User: What chemical problem does a nanobody face in binding acyl carrier protein from Bacteroidota? Here are the sequences.

Target: MERKEVFEKLNEIFRDVLDNEEIELNDNTCADDIEEWTSLTHIQLIVEIEKTLKLRFTSEEILEWNNVGEMVDSILAK

Starting nanobody: QVQLVESGGGLVQAGGSLRLSCAASGSISSIDTVGWYRQAPGKERELVAAISISDGSTYYADSVKGRFTISRDNAKNTVYLQMNSLKPEDTAVYYCAAFGGRPFDAYWGQGTQVTVSS

Modelled complex:
């Protein structure tokens, strides 16, 4: 899976889970940039990403990401 | 410095009910969400339910919707998972987790065993 494809999938997931169709993710996007991205919706986002992309994150991985770019790096390393 | 203590697990017949409790102590003012996860032998940990501390919003995994209810008693700093219509596939160790801050931090309890016999 290529980086561009991962971003397109994440855009769809974020927009749906956070109920905000204006979201456009980039490498530097972080939780502070998106009001709807809270600790609850973070957990929901992780569940939906794991389901859609058929992968699992460790508890350590989901706590280490400072931005979406790091999240994408984790996805691509799977 | 958040400590989470789970209780309420045990052995129950299929169709029965259990109520799990997760008592939080320590530096809990930064906690935004409390969730329940479970892990069956040989399987990965999965989210079961979660509740927002501030507005009471909830999330439920599809496998438990309509059967499990998560709730919070703010005065006791305790989150409950009411589990009804239990099935053998609900058998697992149930873990309480607390999440908060940005970037997000997480704290985990030690777990409580739930066993559902047929």
């Amino acid at each position: 899976m290529e980086r561009k494809e991962v971003f397109e999938k994440l855009n769809e997931i974020f927009r749906d889970v956070l109920d905000n169709e204006e979201i456009e993710l980039n490498d530097n996007t972080c939780a502070d940039d998106i009001e709807e991205w809270t600790s609850l919706t973070h957990i929901q986002l992780i569940v939906e990403i794991e389901k859609t992309l058929k992968l699992r994150f460790t508890s350590e991985e989901i706590l280490e990401w400072n931005n979406v770019g790091e999240m994408v790096d984790s996805i691509l390393a799977k | 410095q958040v400590q989470l203590v789970e209780s309420g697990g045990g052995l129950v017949q299929a169709g029965g009910s259990l109520r799990l409790s997760c008592a939080a102590s320590g530096s809990i003012s930064s906690i935004d969400t409390v969730g329940w996860y479970r892990q069956a032998p040989g399987k990965e940990r999965e989210l079961v339910a979660a509740i927002s501390i501030s507005d009471g919003s909830t999330y439920y995994a599809d496998s438990v919707k309509g059967r499990f209810t998560i709730s919070r008693d703010n005065a006791k700093n305790t989150v409950y998972l009411q589990m009804n219509s239990l099935k053998p596939e609900d058998t697992a160790v149930y873990y309480c987790a607390a999440f908060g801050g940005r970037p997000f931090d997480a704290y985990w309890g030690q777990g409580t065993q739930v066993t559902v016999s047929s």

Reply: The site mixes hydrophobic helix side chains with an acidic loop, so a binder must cover nonpolar surface while compensating any polar groups it takes out of water. All structures and outcomes here come from computation, not experiment. Numbering runs sequentially along each chain, not by an antibody scheme.

User: How does the mutant with Asp105 to Ser, in the binder's CDR3, compare with the start?

Reply: It is predicted to bind more tightly and becomes the best design so far. Aspartate has no lasting contact, whereas serine grazes target Leu63, and binder Arg102 now rests against target Asp32. Removing a negative charge probably suits this acidic target.

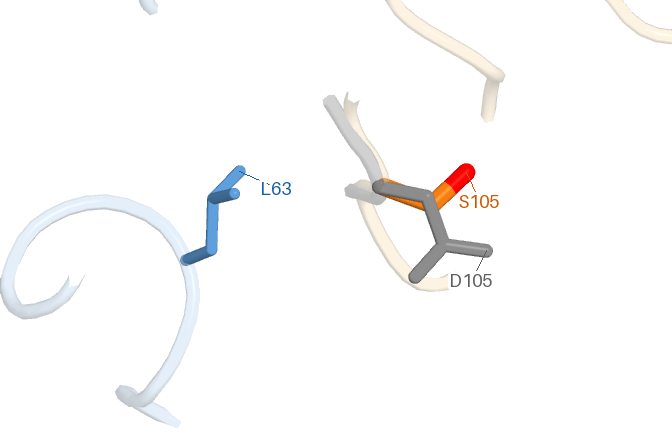
Asp105 to Ser near target Leu63, with the old side chain gray, the new one orange and target residues blue. In every panel, a dashed line is a polar contact in that particular model; some don't hold up in repeat predictions, and the text doesn't count them.

User: Does Thr33 to Ile, in CDR1, strengthen binding?

Reply: No, predicted binding gets far weaker. Threonine lies against target Ser39 and Leu40, hydrogen-bonding to the serine and the leucine's backbone. The mutant has no reliable placement, plausibly because isoleucine lacks the hydroxyl.

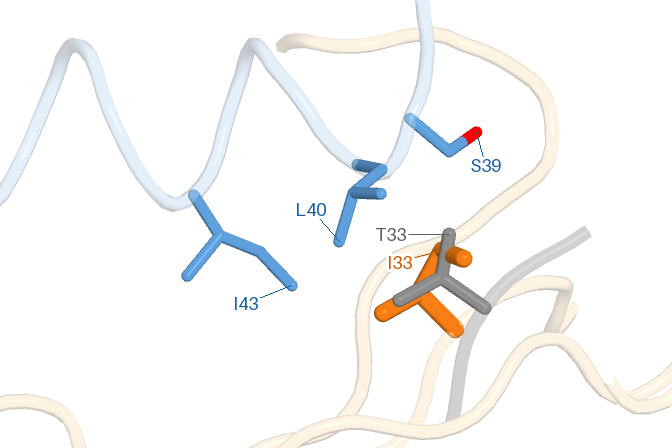
Thr33 to Ile beside target Ser39, Leu40 and Ile43.

User: Is Phe104 to Tyr, in CDR3, expected to enhance or reduce affinity?

Reply: It is expected to reduce it sharply. Phenylalanine nestles among target Ala31, Trp37, Thr38, Ser39 and His42. With tyrosine no dependable binding geometry emerges, suggesting that this niche accommodates an added hydroxyl poorly.

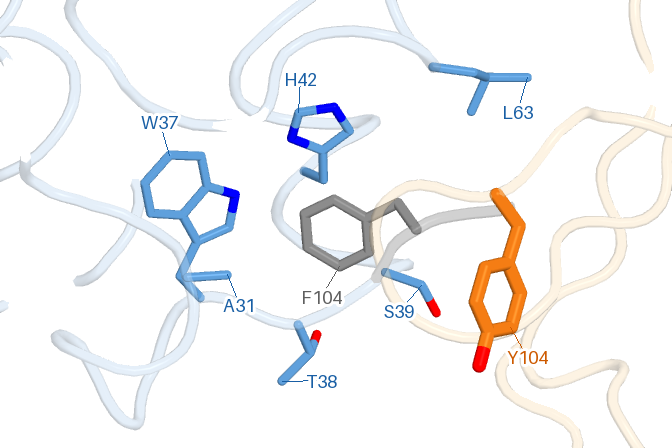
Phe104 to Tyr among target Ala31, Trp37, Thr38, Ser39 and His42.

User: How does Phe99 to Val, in CDR3, compare with the best design so far?

Reply: It binds much more weakly in the prediction. Phenylalanine leans on target Ile43; valine also meets Ser39 and His42, but the nanobody shifts. Despite new contacts elsewhere, binder Asp62 loses its salt bridge to target Lys51, and binder Arg102 its hydrogen bond to the target's Ile34 backbone.

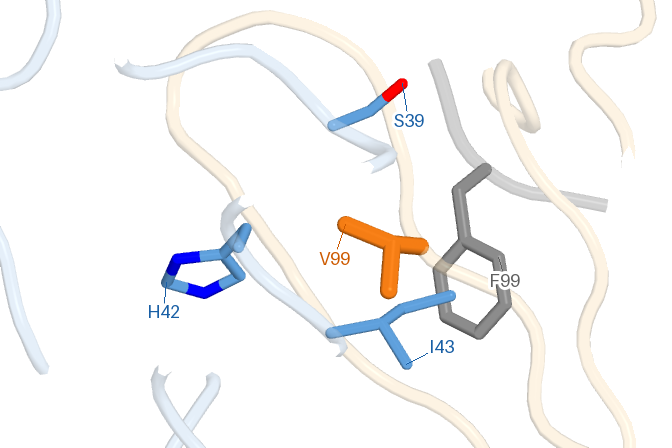
Phe99 to Val beside target Ser39, His42 and Ile43.

User: Does Ser105 to Arg strengthen binding?

Reply: No, modelled binding weakens. Both residues only brush target Leu63, but binder Arg102 loses contact with target Asp32 and its bonds to the Ala31 and Ile34 backbones. Adding positive charge is apparently not enough, even against an acidic protein.

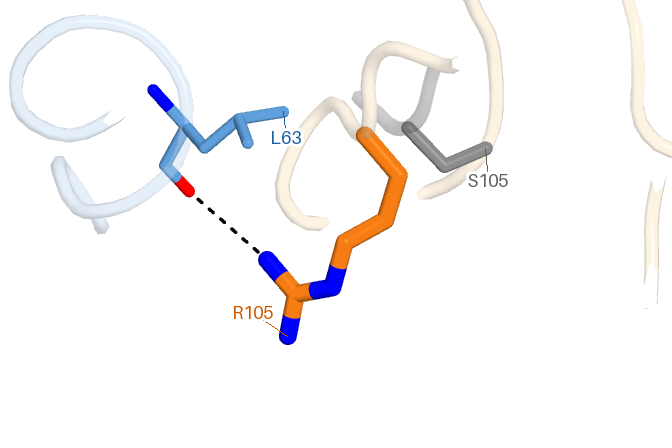
Ser105 to Arg near target Leu63.

User: Should Tyr59 to Trp, in CDR2, raise or lower affinity?

Reply: It is expected to raise it, so Trp59 is carried forward with Ser105. Either ring covers target Gln44 and Val47. The larger indole may cover them more fully, outweighing the lost salt bridge between binder Asp62 and target Lys51.

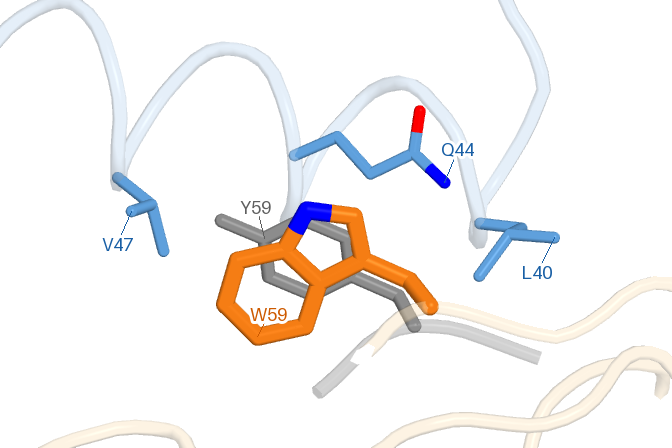
Tyr59 to Trp beside target Leu40, Gln44 and Val47.

User: How does the Phe99 to Tyr mutant bind by comparison?

Reply: Far more weakly, by prediction. The ring still meets target Ile43, but binder Arg102 loses its packing against target Asp32 and its Ile34 backbone bond. The hydroxyl may disturb how CDR3 sits.

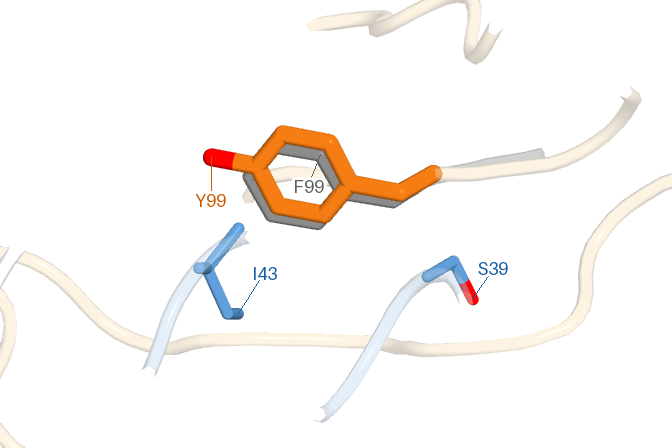
Phe99 to Tyr beside target Ser39 and Ile43.

User: Does Ser105 to Val tighten binding?

Reply: No, computed binding gets weaker. Serine's light touch on target Leu63 disappears, which hardly explains the result alone. A small polar residue may suit this loop position better than a branched hydrophobic one.

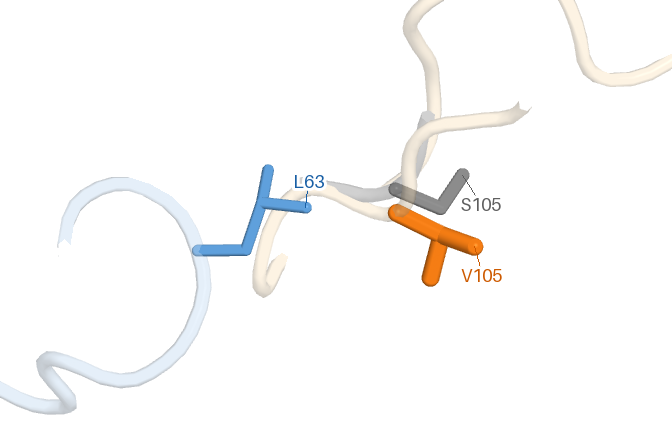
Ser105 to Val near target Leu63.

User: Is binder Asp32 to Leu, in CDR1, likely to enhance or reduce affinity?

Reply: A large reduction is expected. Aspartate hydrogen-bonds to target Ser39, which leucine's side chain cannot do, and that may be why the mutant finds no convincing position on the target.

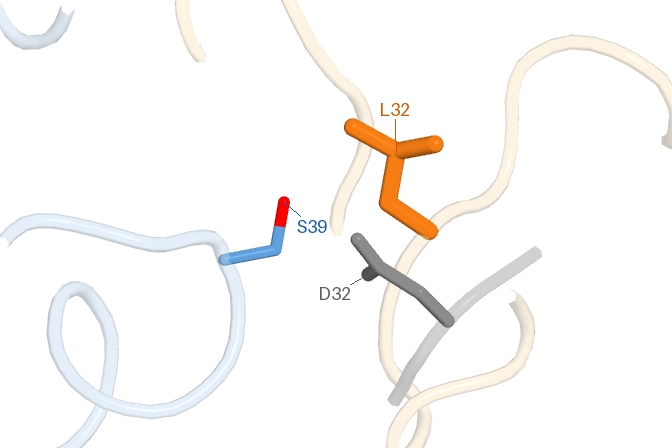
Binder Asp32 to Leu beside target Ser39.

User: How does Arg102 to Ile, in CDR3, compare with the best design so far?

Reply: It is predicted to bind far more weakly. Arginine forms a salt bridge with target Asp32 and hydrogen-bonds to the backbone of Ala31, Ile34 and Trp37. Isoleucine still touches Ala31 and Asp32 but makes none of those polar links, and binder Phe104 loses contact with target Trp37.

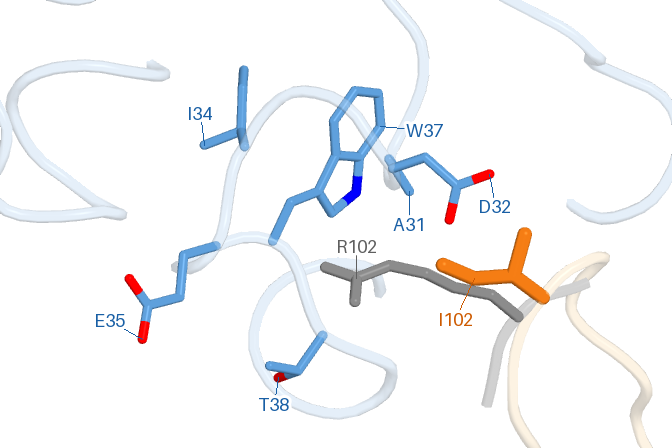
Arg102 to Ile beside target Ala31, Asp32, Ile34 and Trp37.

User: Does Phe99 to Met strengthen binding?

Reply: No, predicted binding falls steeply. Methionine keeps the contact with target Ile43 and adds Ser39, but a flexible chain seems a poor substitute for a rigid, flat ring.

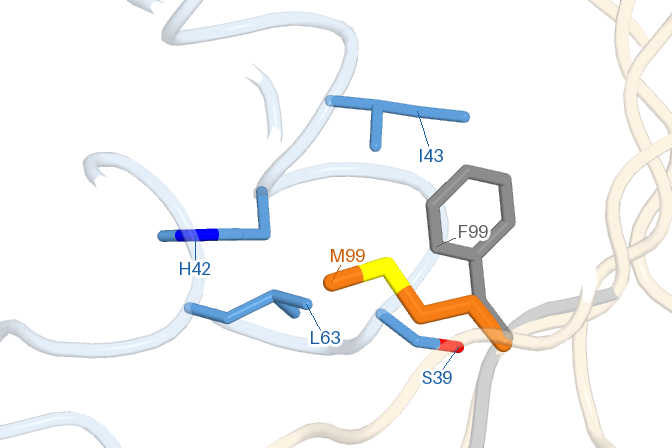
Phe99 to Met among target Ser39, His42, Ile43 and Leu63.

User: Would Arg102 to Asn enhance or reduce affinity?

Reply: It is expected to reduce it greatly, leaving no trustworthy bound arrangement. Asparagine is polar, but it lacks the charge to pair with target Asp32 and is probably too short to reproduce arginine's backbone bonds.

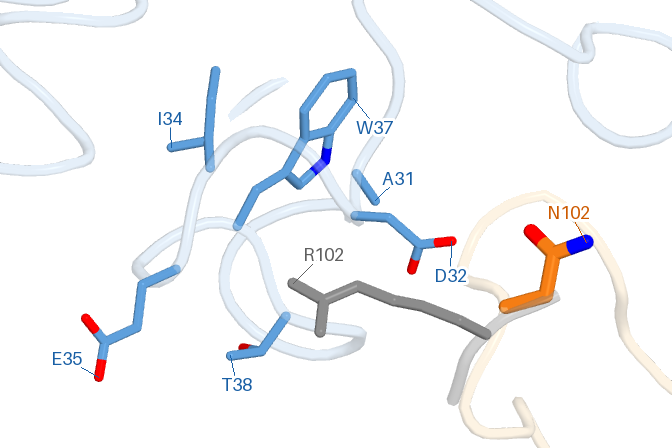
Arg102 to Asn beside target Ala31, Asp32, Ile34 and Trp37.

User: How does Phe104 to Tyr fare now that Trp59 is present?

Reply: Modelled binding is much weaker than for the best design so far. Tyrosine hydrogen-bonds to the backbone of target Trp37 and Ser39 but gives up phenylalanine's packing against Ala31 and Trp37. Binder Arg102 also loses contacts with target Asp32 and Ile34, so the new bonds seem not to repay the disruption.

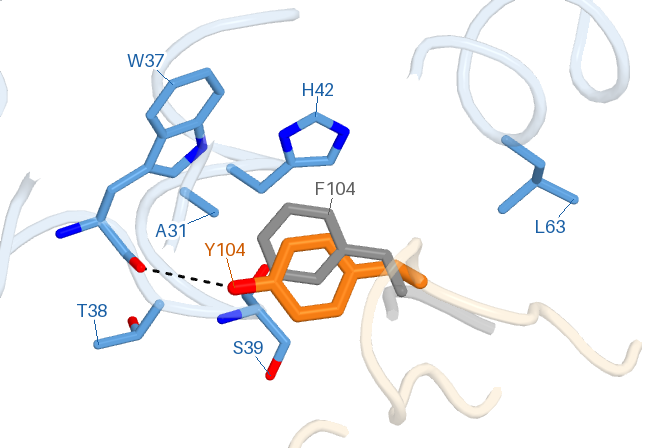
Phe104 to Tyr among target Ala31, Trp37, Thr38, Ser39 and His42.

User: Does Thr33 to Tyr improve binding?

Reply: No, it is predicted to weaken greatly, and the nanobody cannot be placed with confidence. Tyrosine has a hydroxyl, but probably holds it too far out to replace threonine's bonds to target Ser39 and Leu40.

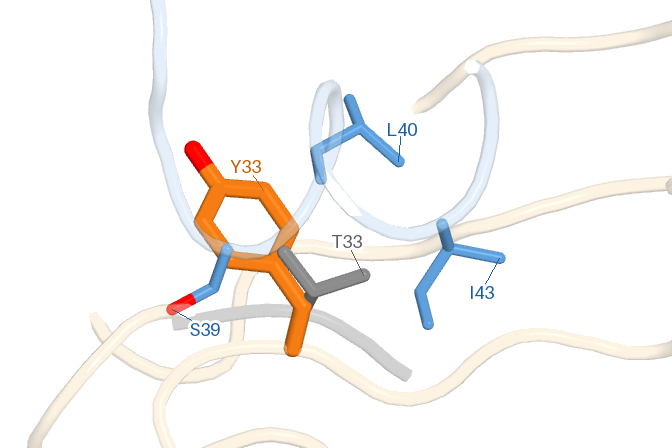
Thr33 to Tyr beside target Ser39, Leu40 and Ile43.

User: Is binder Asp32 to Glu expected to enhance or reduce affinity?

Reply: It is expected to enhance it, and Glu32 joins Ser105 and Trp59 in the best design so far. Both acids hydrogen-bond to target Ser39, so the contacts do not explain the gain. The longer chain might reach with less strain.

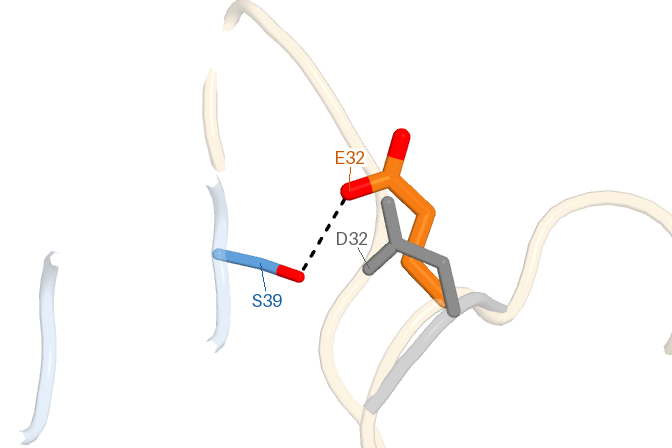
Binder Asp32 to Glu beside target Ser39.

User: How does Ser105 to Asp compare with that design?

Reply: It binds far more weakly in the model. Aspartate skims target Leu63 as serine does, but binder Arg102 loses its packing against target Asp32 and its Ile34 backbone bond. This reversal suggests that position 105 acts partly through its CDR3 neighbours.

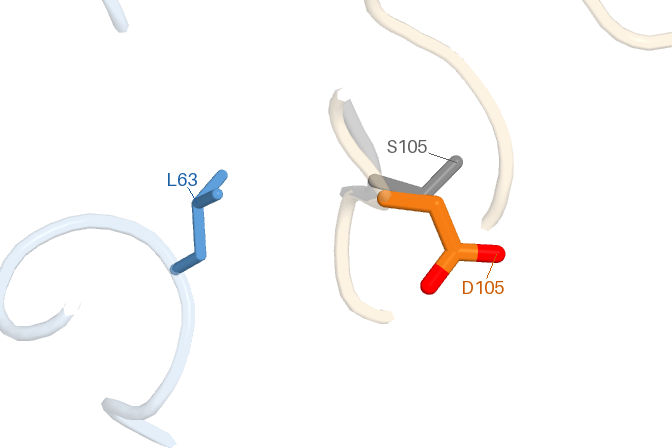
Ser105 to Asp near target Leu63.

User: Does Phe99 to Val strengthen binding with Glu32 and Trp59 in place?

Reply: No, computed binding is again far weaker. Valine meets target Ser39 and His42 as well as Ile43, and the nanobody moves. New contacts form, including a salt bridge from binder Arg45 to target Glu50, but binder Thr33 loses its bond to target Leu40, and binder Leu47 leaves target Val47.

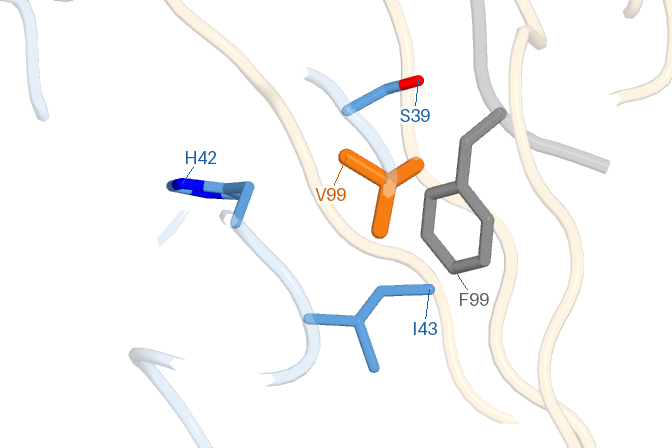
Phe99 to Val beside target Ser39, His42 and Ile43.

User: Should Phe99 to Leu raise or lower affinity?

Reply: It is expected to lower it substantially. Both side chains contact target Ile43, so the contacts offer no explanation. Phenylalanine's shape may matter beyond its hydrophobicity.

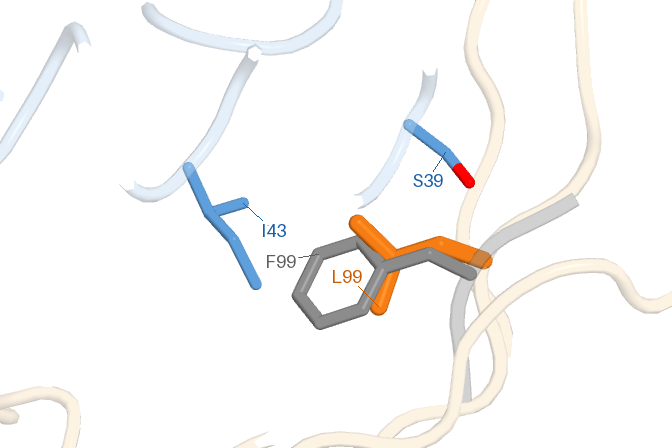
Phe99 to Leu beside target Ser39 and Ile43.

User: How does Ala50 to Leu, in CDR2, compare with the best design so far?

Reply: It is predicted to bind much more weakly. Alanine scarcely reaches target Leu40 and Ile43, while leucine presses against both. Binder Glu32 gains packing against target Ser39, but binder Arg102 loses its bond to the target's Glu35 backbone. The extra bulk may nudge the interface out of register.

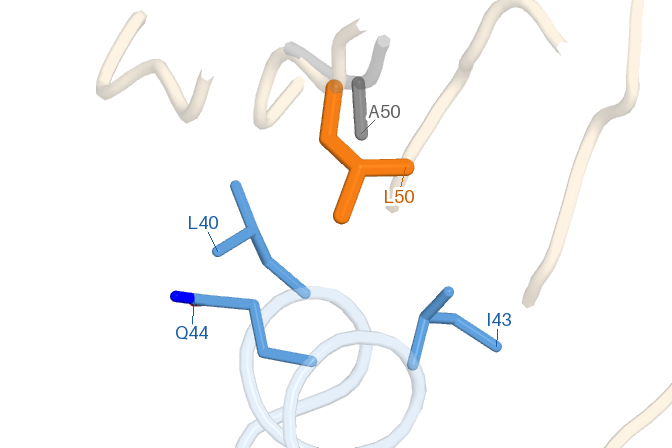
Ala50 to Leu beside target Leu40, Ile43 and Gln44.

User: Which design is best overall?

Reply: The one combining Asp32 to Glu, Tyr59 to Trp and Asp105 to Ser. It is predicted to bind far better than the start, with a confidently modelled interface.

Its sequence: QVQLVESGGGLVQAGGSLRLSCAASGSISSIETVGWYRQAPGKERELVAAISISDGSTWYADSVKGRFTISRDNAKNTVYLQMNSLKPEDTAVYYCAAFGGRPFSAYWGQGTQVTVSS

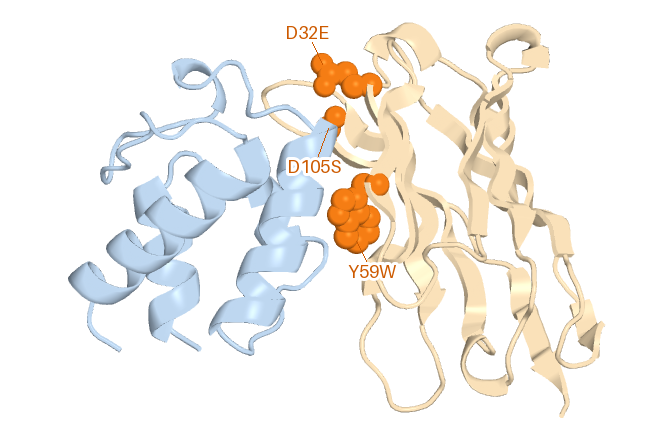
The final complex, with the target pale blue, the binder pale orange and side chains that differ from the start as orange spheres.

User: What does this target want from a binder?

Reply: In CDR3, the predictions favor Arg102, long and positively charged, to pair with target Asp32 and bond to the backbone of Ala31, Ile34, Glu35 and Trp37. They also favor two plain phenyl rings: Phe99 against target Ile43, and Phe104 in the niche around target Trp37 and His42.

In CDR1, they favor Thr33's compact hydroxyl and Glu32's carboxylate, both bonding to target Ser39. Along the same target helix, binder Trp59 covers Gln44 and Val47, while framework Leu47 meets Ile43 and Val47. Binder position 50 does better with alanine than leucine, and position 105 with small, neutral, polar serine.

The predictions argue against adding hydroxyls to the two phenylalanines, swapping the polar anchors for hydrophobic residues, or placing a charge at 105. Extra contacts are a poor guide here, since several mutants gain them while losing predicted affinity.